# A minibinder against a DUF1801 domain-containing protein

The surface covered by this binder lay across several strands of a bacterial DUF1801 domain-containing protein and extended into the surrounding loops and the N-terminal segment. It offered a mixture of aromatic rings, methionines, polar groups and positive charges.

Target sequence: MSRLMIFERSVVRAPAVDEWMRRQSSELGTIARRWFAVMRACGSDVRELLHDGHPTACVGGAAFCYVNAFKRHVNVGFYLGAELDDPDNLLQGDGKFMRHVKVRPDEPVHAKALENLIKAAYADMRKRSES

Starting binder, 88 residues: MSSFEKAKEEVKEELKRKLGDKADEIPEEEIDEVAEMIARWLQSEGKELGFSPDAPLDEIAKYVDPAEIQQGIAFGVDFLLQEIKERQ

Predicted complex (target, then binder):
């Protein structure tokens, strides 16, 4: 039972997202900026917004990923992570739809695998948004 | 009432509070399902933190960043509001 989260206010480049990124002053900010940059780069049709105070990436109006920074980690989130193939077992969470990857400064993440997972999430959501 | 059910009811109350008048447009069972998803998420966080499967969720919540809990509730509200939109 998959649901698309549609954000009609998403734009090609949101000043609020850029401001959020600028305000993140720690290693957690560096992590958030890196992974949101990967989301932005997935395609020329990627749109974004600051939703509930965190950067969210969309395609066809449908959210596929987000980043948020907490006290000790960044979540790289996947709106329909439950529907993704996860060959490197990166995804965490037990919800019906959403998954995330917790990224901490002191624990290296498998960067290529996470990049591929973000690209897969984009491709999956793009296909779903065309239906 | 079990600790799980008590926590689920607290989440349900918070969902209704954030939904405001829109809560009346949503079947109670749908709000209950979202509250259960959030409670199960918190249980999963407790497992990752080393809590037993029986641990009270309100104890687990003390060790989770409050902003992360609030994000989970906000996602639940988003889901429920999307359900209303799709019925129209």
């Amino acid at each position: 039972m998959s649901r698309l989260m549609i954000f009609e206010r998403s734009v090609v480049r949101a000043p609020a997202v850029d401001e959020w990124m600028r305000r993140q002053s720690s290693e957690l900010g560096t992590i958030a900026r890196r992974w949101f940059a990967v989301m932005r780069a997935c395609g020329s049709d990627v749109r974004e917004l600051l939703h509930d105070g965190h950067p969210t990436a969309c395609v066809g109006g449908a959210a596929f990923c987000y980043v948020n920074a907490f006290k000790r980690h960044v979540n790289v989130g996947f709106y329909l992570g439950a529907e993704l193939d996860d060959p490197d077992n990166l995804l965490q969470g037990d919800g019906k739809f959403m998954r995330h990857v917790k990224v901490r400064p002191d624990e290296p993440v498998h960067a290529k695998a996470l990049e591929n997972l973000i690209k897969a999430a984009y491709a999956d959501m793009r296909k779903r948004s065309e239906s | 009432m079990s600790s799980f059910e008590k926590a689920k009811e607290e989440v349900k109350e918070e969902l209704k509070r954030k939904l405001g008048d829109k809560a009346d447009e949503i079947p109670e069972e749908e709000i209950d399902e979202v509250a259960e998803m959030i409670a199960r998420w918190l249980q999963s966080e407790g497992k990752e933190l080393g809590f037993s499967p029986d641990a009270p969720l309100d104890e687990i919540a003390k060790y989770v960043d409050p902003a992360e809990i609030q994000q989970g509730i906000a996602f639940g509200v988003d889901f429920l509001l999307q359900e209303i939109k799709e019925r129209q």

Helix 5 of the binder ran across this surface, from A67 and E68 beside target F70, through F75 and F79, to E83 and E86 beside target R3. From helix 3, M37 lay against target K96, while E45 and E48 paired with target K102.

All structures and changes in binding described here were computed, not measured. Each design made one or more replacements in the baseline, the best binder up to that point. Replacements always refer to binder residues.

## 1. F79→L/E83→L

Against the target, the F79→L/E83→L form was predicted to perform worse than the baseline. F79 had rested against target R3 and F97, whereas the smaller leucine reached only F97. E83 had formed a salt bridge with target R3, which L83 merely grazed. Both replacements loosened the hold on the same arginine, a plausible cost that could not be divided between them.

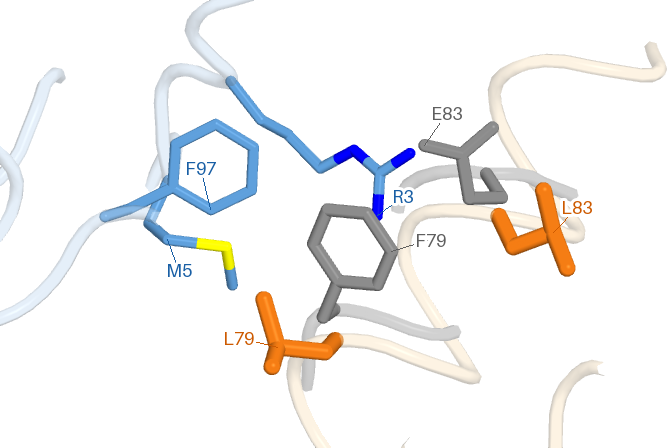
F79→L/E83→L beside target R3, M5 and F97, with old side chains in gray, new ones in orange and target residues in blue. The close-ups each come from a single predicted structure, whose polar contacts are dashed; the description keeps to bonds found in a majority of the models.

## 2. E45→M

With E45→M, the predicted affinity of the binder fell sharply. E45 had formed a salt bridge with target K102, and the variant could no longer be placed reliably on the target. Methionine has a similar reach but no charge, which suggested that this ion pair helped to position helix 3.

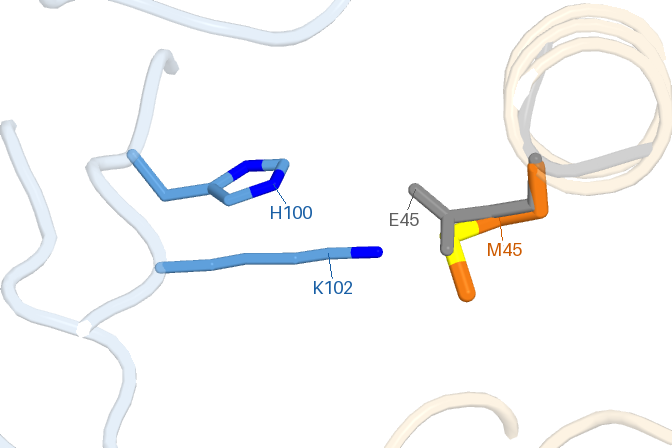
E45→M, overlaid on the baseline pose, with target H100 and K102.

## 3. E68→Y/D78→E

Introducing E68→Y/D78→E greatly decreased the computed affinity. E68 had lain against target F70 and hydrogen-bonded to target N75, while D78 had hydrogen-bonded to target H51. No dependable complex emerged to show new contacts. A bulky ring at 68 or a longer acid at 78 could each have disturbed a close polar fit.

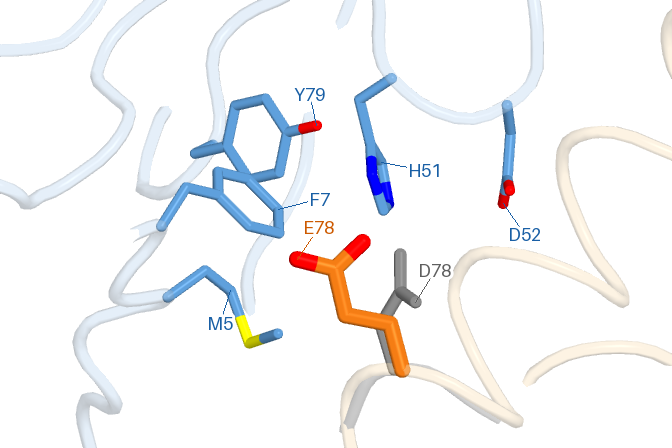
D78→E, overlaid on the baseline pose, with target M5, F7, H51, D52 and Y79.

## 4. M37→F/D65→K

Variant M37→F/D65→K behaved in the predictions as a severely compromised binder, with no well-defined position on the target. M37 had touched target K96. D65, in a binder loop, had sat against target F70 and K71 and hydrogen-bonded to the K71 backbone. A lysine there would bring like charges together, a likely liability, although the phenylalanine may also have contributed.

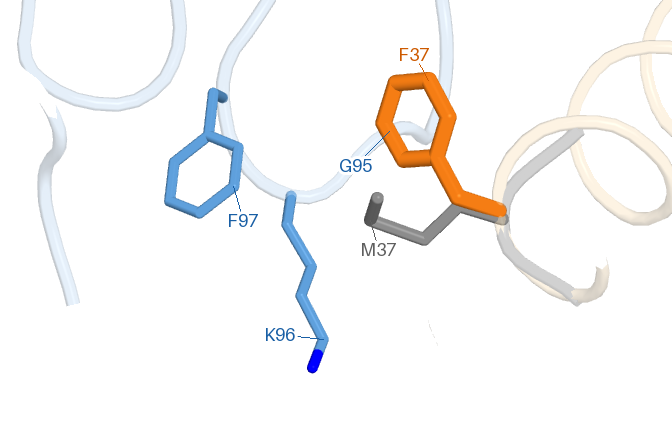
M37→F, overlaid on the baseline pose, with target G95, K96 and F97.

## 5. V11→I

Applied to this binder, V11→I was predicted to be neutral for binding. Position 11, in helix 1, made no lasting contact with the target as either valine or isoleucine. Binder E48 gained a salt bridge with target R104, without evident benefit, and the baseline kept its valine.

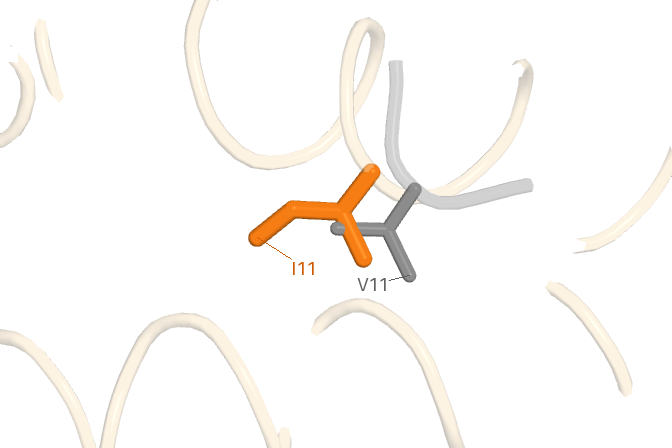
V11→I, with no target residue near enough to be drawn.

## 6. E68→W

The predicted affinity of the E68→W variant, set against the baseline, came out far behind. Glutamate had combined contact with target F70 and a hydrogen bond to target N75; with tryptophan, the binding arrangement became uncertain. As in design 3, a large aromatic group seemed a poor substitute for the slender acid, even with a target ring nearby.

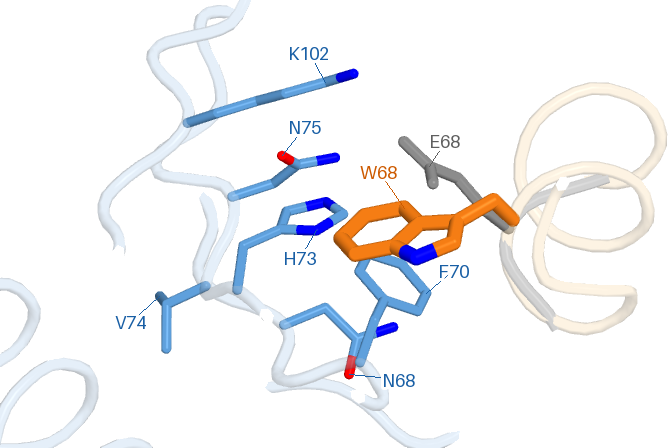
E68→W, overlaid on the baseline pose, with target N68, F70, H73 and N75.

## 7. D65→L/F75→R

The D65→L/F75→R form was predicted to perform far worse than the baseline, and it found no convincing position on the target. Leucine could not reproduce the side-chain hydrogen bond from D65 to the backbone of target K71. Arginine put a charge where F75 had nestled among target H54, Y66, Y79 and M98. Either change might have been enough to cause the loss.

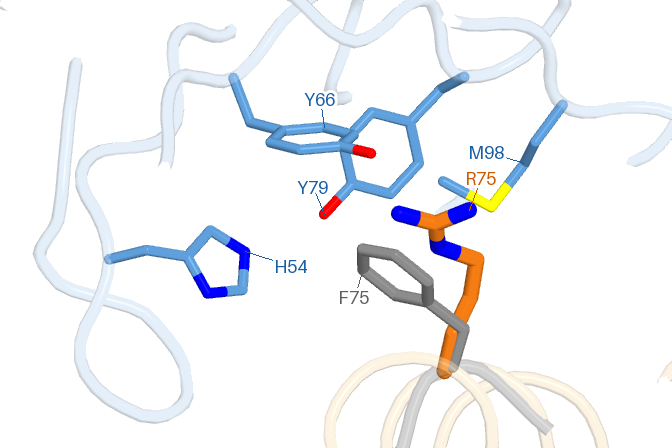
F75→R, overlaid on the baseline pose, with target H54, Y66, Y79 and M98.

## 8. F75→L

With F75→L, the modelled affinity stayed about where it was. Leucine kept contact with target Y66 and M98 while giving up target H54 and Y79. A fairly large hydrophobic side chain apparently sufficed here without being aromatic. With no gain, F75 remained in the baseline.

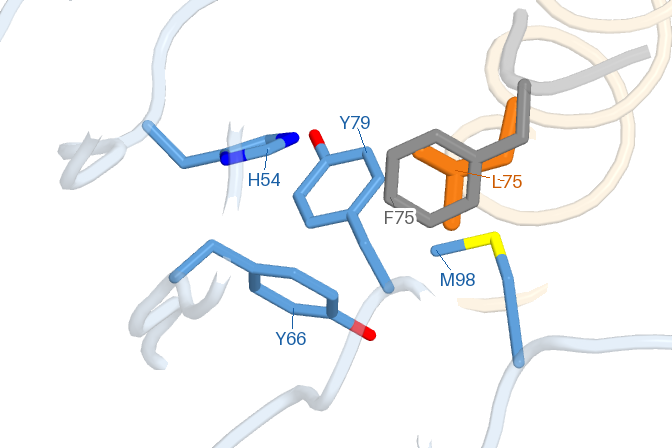
F75→L with target H54, Y66, Y79 and M98.

## 9. D65→I/A74→Y

Introducing D65→I/A74→Y decreased the predicted affinity steeply and left the complex unresolved. Isoleucine removed the carboxylate that had bonded to the backbone of target K71. A74, in helix 5, had only brushed target D52, and tyrosine may have been too large there. This echoed designs 4 and 7, but each had altered D65 together with another residue, so its own importance remained an inference.

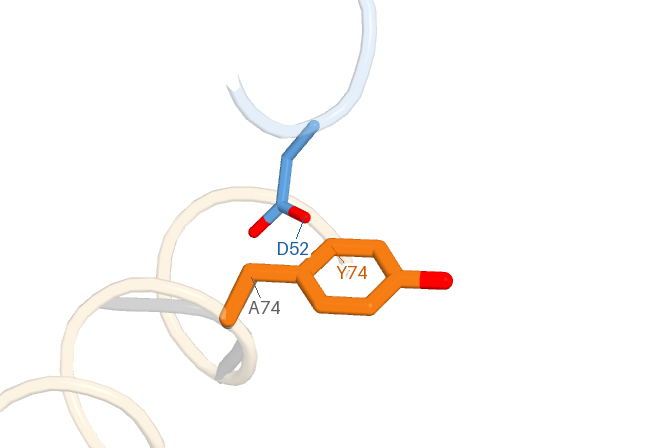
A74→Y, overlaid on the baseline pose, with target D52.

## 10. F79→W

Variant F79→W behaved as a greatly improved binder in the predictions and became the baseline. Tryptophan kept the phenylalanine's contacts with target R3 and F97 and added target L4, M5 and M98. Its broader ring system probably filled the space between the N-terminal segment and the F97 loop more completely, consistent with the poorer result when leucine stood here in design 1. Elsewhere, binder M37 reached target G95, and binder E48 traded a hydrogen bond to target Q92 for a salt bridge with target R104.

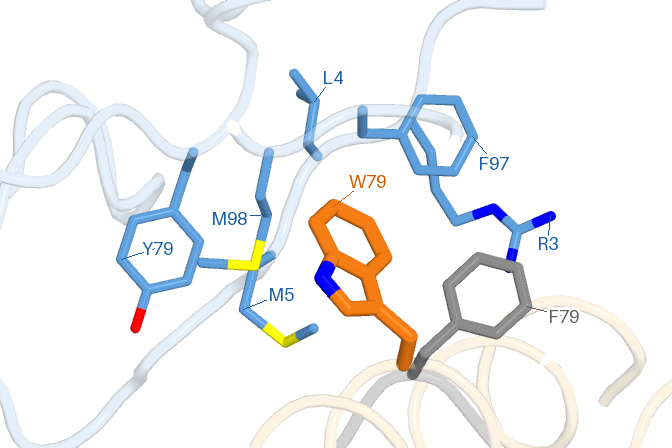
F79→W with target R3, L4, M5, Y79, F97 and M98.

## 11. Q71→H

Applied to the W79 baseline, Q71→H was predicted to be strongly detrimental to binding. Q71, in helix 5, had hydrogen-bonded to target H54 and touched target F70. Histidine kept these interactions and also pressed against target H54, Y66 and N68. Although new polar contacts appeared farther away, binder D65 lost its packing with target F70 and K71, and binder E68 lost its hydrogen bond to target N75. In this setting, the rigid ring may have gained contacts at its neighbors' expense.

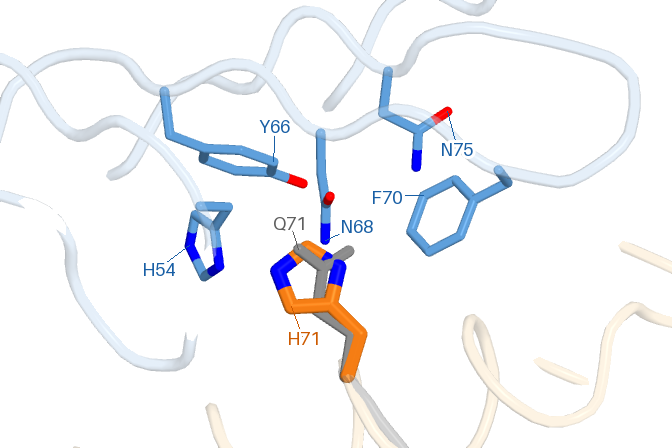
Q71→H with target H54, Y66, N68, F70 and N75.

## 12. R40→E/E68→R

The computed affinity of the R40→E/E68→R variant came out far behind the baseline, and no trustworthy pose was obtained. R40, in helix 3, had made no persistent target contact, while E68 had hydrogen-bonded to target H73 and N75. The charge reversal at 68 was therefore the likelier cause, though an effect of E40 on the binder itself could not be excluded.

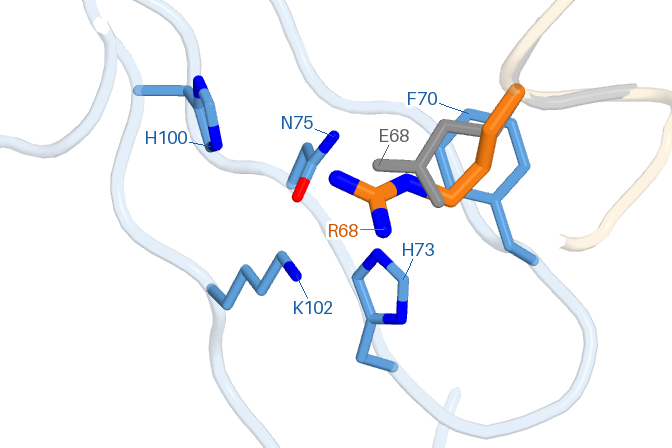
E68→R, overlaid on the baseline pose, with target F70, H73, N75, H100 and K102.

## 13. E48→K/Q82→V

Against the target, the E48→K/Q82→V form was predicted to perform much worse than the baseline. E48 had formed salt bridges with target K102 and R104, whereas lysine found no stable partner. The binder shifted: V82 met target H100 where Q82 had met target M5, and packing was lost between D78 and target H51 and between W79 and target L4. Repulsion of K48 by the basic patch was a reasonable explanation, but neither replacement was tried alone.

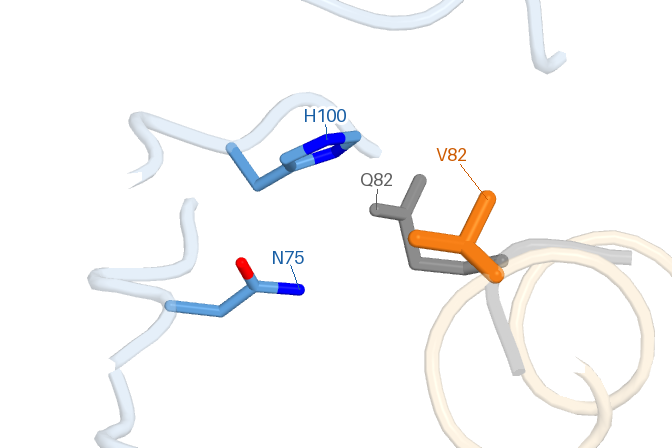
Q82→V, with the old binder overlaid on the new pose, beside target N75 and H100.

## 14. F75→V/D78→V

With F75→V/D78→V, the predicted affinity fell a long way, and the binder's placement became uncertain. F75 had reached target H54, Y66 and M98, while D78 had touched target M5 and hydrogen-bonded to target H51. Valine is short, cannot form that bond and suits helices poorly, so both the contacts and helix 5 itself may have suffered.

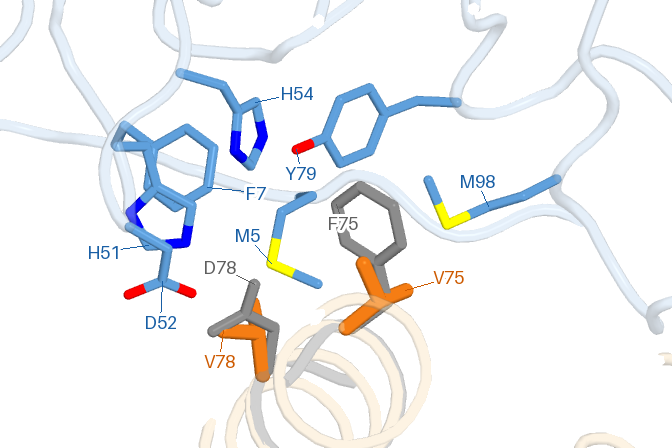
F75→V/D78→V, overlaid on the baseline pose, with target M5, H51, D52, H54 and M98.

## 15. D78→E

Introducing D78→E alone greatly decreased the modelled affinity. Glutamate still touched target M5 and H51, added target F7 and no longer sat close to the like charge of target D52, but it lost the hydrogen bond to H51. Other polar contacts rearranged, and binder W79 lost touch with target L4. Aspartate's shorter reach seemed to matter more than relief of the repulsion, showing how costly an extra methylene could be.

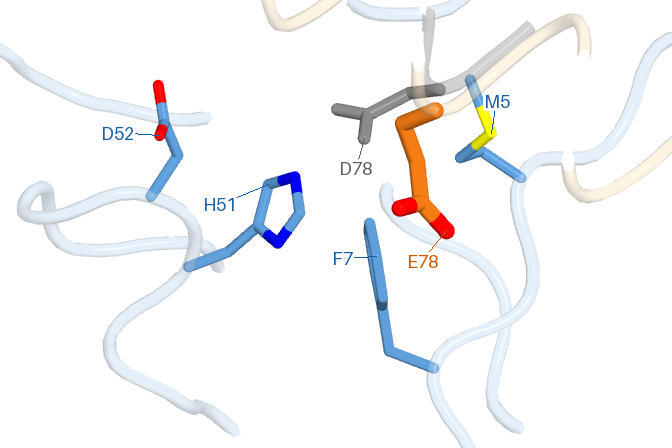
D78→E with target M5, F7, H51 and D52.

## 16. M37→Y/G72→E

Variant M37→Y/G72→E was predicted to behave as an improved binder, and both replacements joined W79 in the baseline. Tyrosine lay against target G95 and K96, as methionine had, and position 72 made no sustained target contact before or after. Binder E33 gained a salt bridge with target K96, while D65 lost contact with target F70 and E68 lost its hydrogen bond to target N75.

These contacts did not clearly explain the gain. The flat ring may have covered the target loop better, or replacing a flexible glycine may have steadied helix 5.

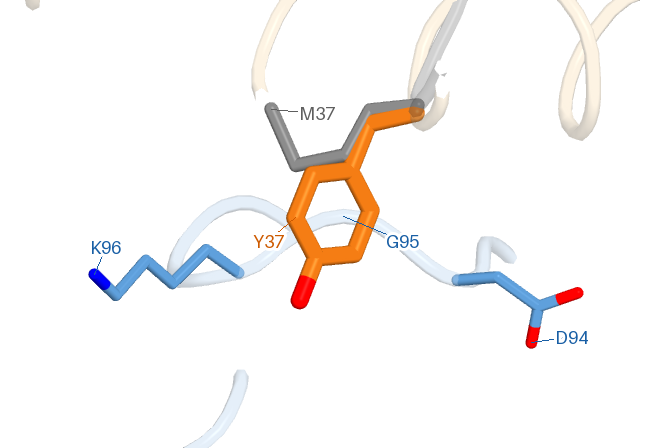
M37→Y with target D94, G95 and K96.

## 17. Q71→H/F75→L

Applied to the new baseline, Q71→H/F75→L was predicted to be neutral and was not retained. Q71 had hydrogen-bonded to target N68 and touched target F70. Histidine packed against target H54, Y66, N68 and F70 and hydrogen-bonded to Y66 and N68. Leucine at 75 withdrew from target H54 and Y66, keeping only M98. It may have made room for the histidine that fared badly in design 11, although the baseline had also changed since then.

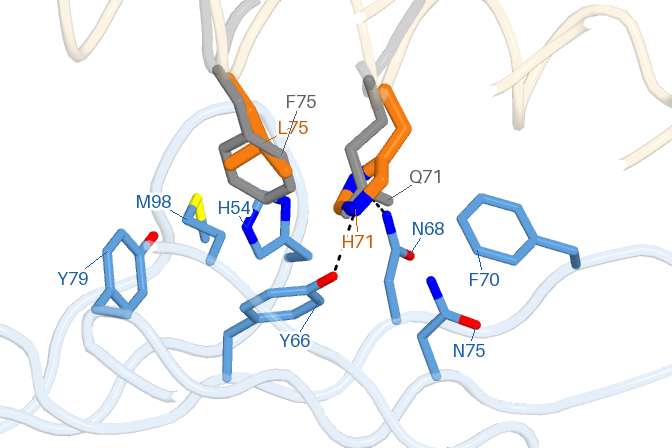
Q71→H/F75→L with target H54, Y66, N68, F70 and M98.

## 18. Y63→H/E86→Y

The predicted affinity of the Y63→H/E86→Y variant came out about even with the baseline, which stayed unchanged. Position 63, in helix 4, did not steadily engage the target in either form. E86 had touched and hydrogen-bonded to target S2, whereas tyrosine leaned on target R3. This end of helix 5 appeared to tolerate different chemistry.

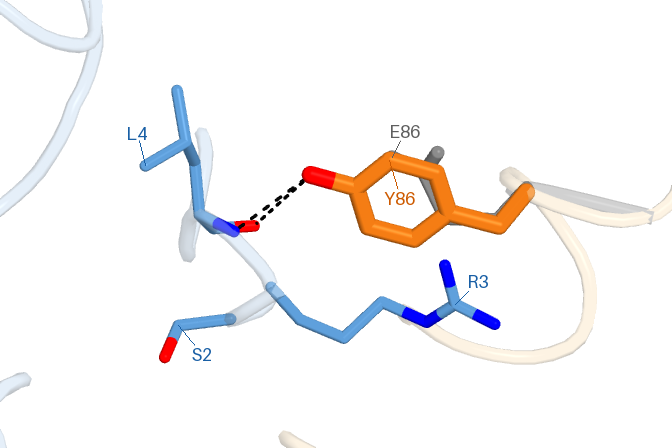
E86→Y with target S2, R3 and L4.

## What the target wants from a binder

The best design overall was design 16, carrying M37→Y/G72→E/F79→W. It was predicted to bind far better than the starting binder, with a confidently modelled interface.

Final sequence: MSSFEKAKEEVKEELKRKLGDKADEIPEEEIDEVAEYIARWLQSEGKELGFSPDAPLDEIAKYVDPAEIQQEIAFGVDWLLQEIKERQ

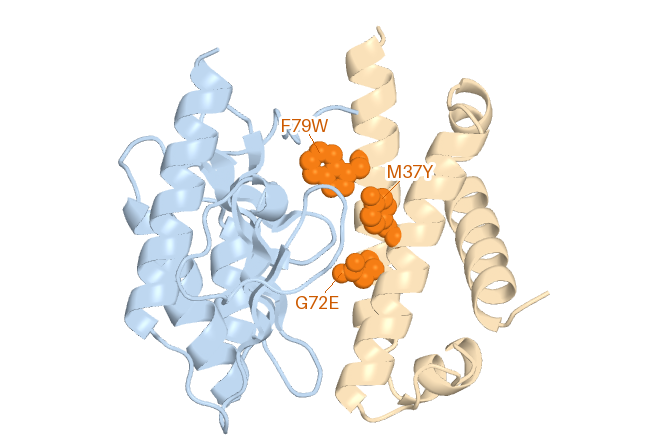
The whole final complex, with the target in pale blue, the binder in pale orange and the side chains of M37→Y/G72→E/F79→W as orange spheres.

Most clearly, the predictions favored tryptophan at binder position 79, spanning target R3, L4, M5, F97 and M98. Nearby, position 75 accepted phenylalanine or leucine, while paired replacements placing arginine or valine there fared badly. Y37 and E72 were favored together, with their separate contributions unknown.

Around this hydrophobic center, the predictions favored precisely placed acids on the binder: E45 and E48 toward target K102, E68 beside target F70 and H73, D78 at target H51, and D65 at the backbone of target K71. Single replacements supported E45, E68 and D78, whereas the case for E48 and D65 rested on paired ones. Binder positions 11, 63 and 86 tolerated the changes tried but offered no gain.

The predictions argued against neutralizing or reversing those acids, placing a large aromatic group at 68, lengthening D78, or introducing histidine at 71 while keeping F75. Overall, they favored broader hydrophobic contact at 79, with the charge and reach of the surrounding polar side chains preserved.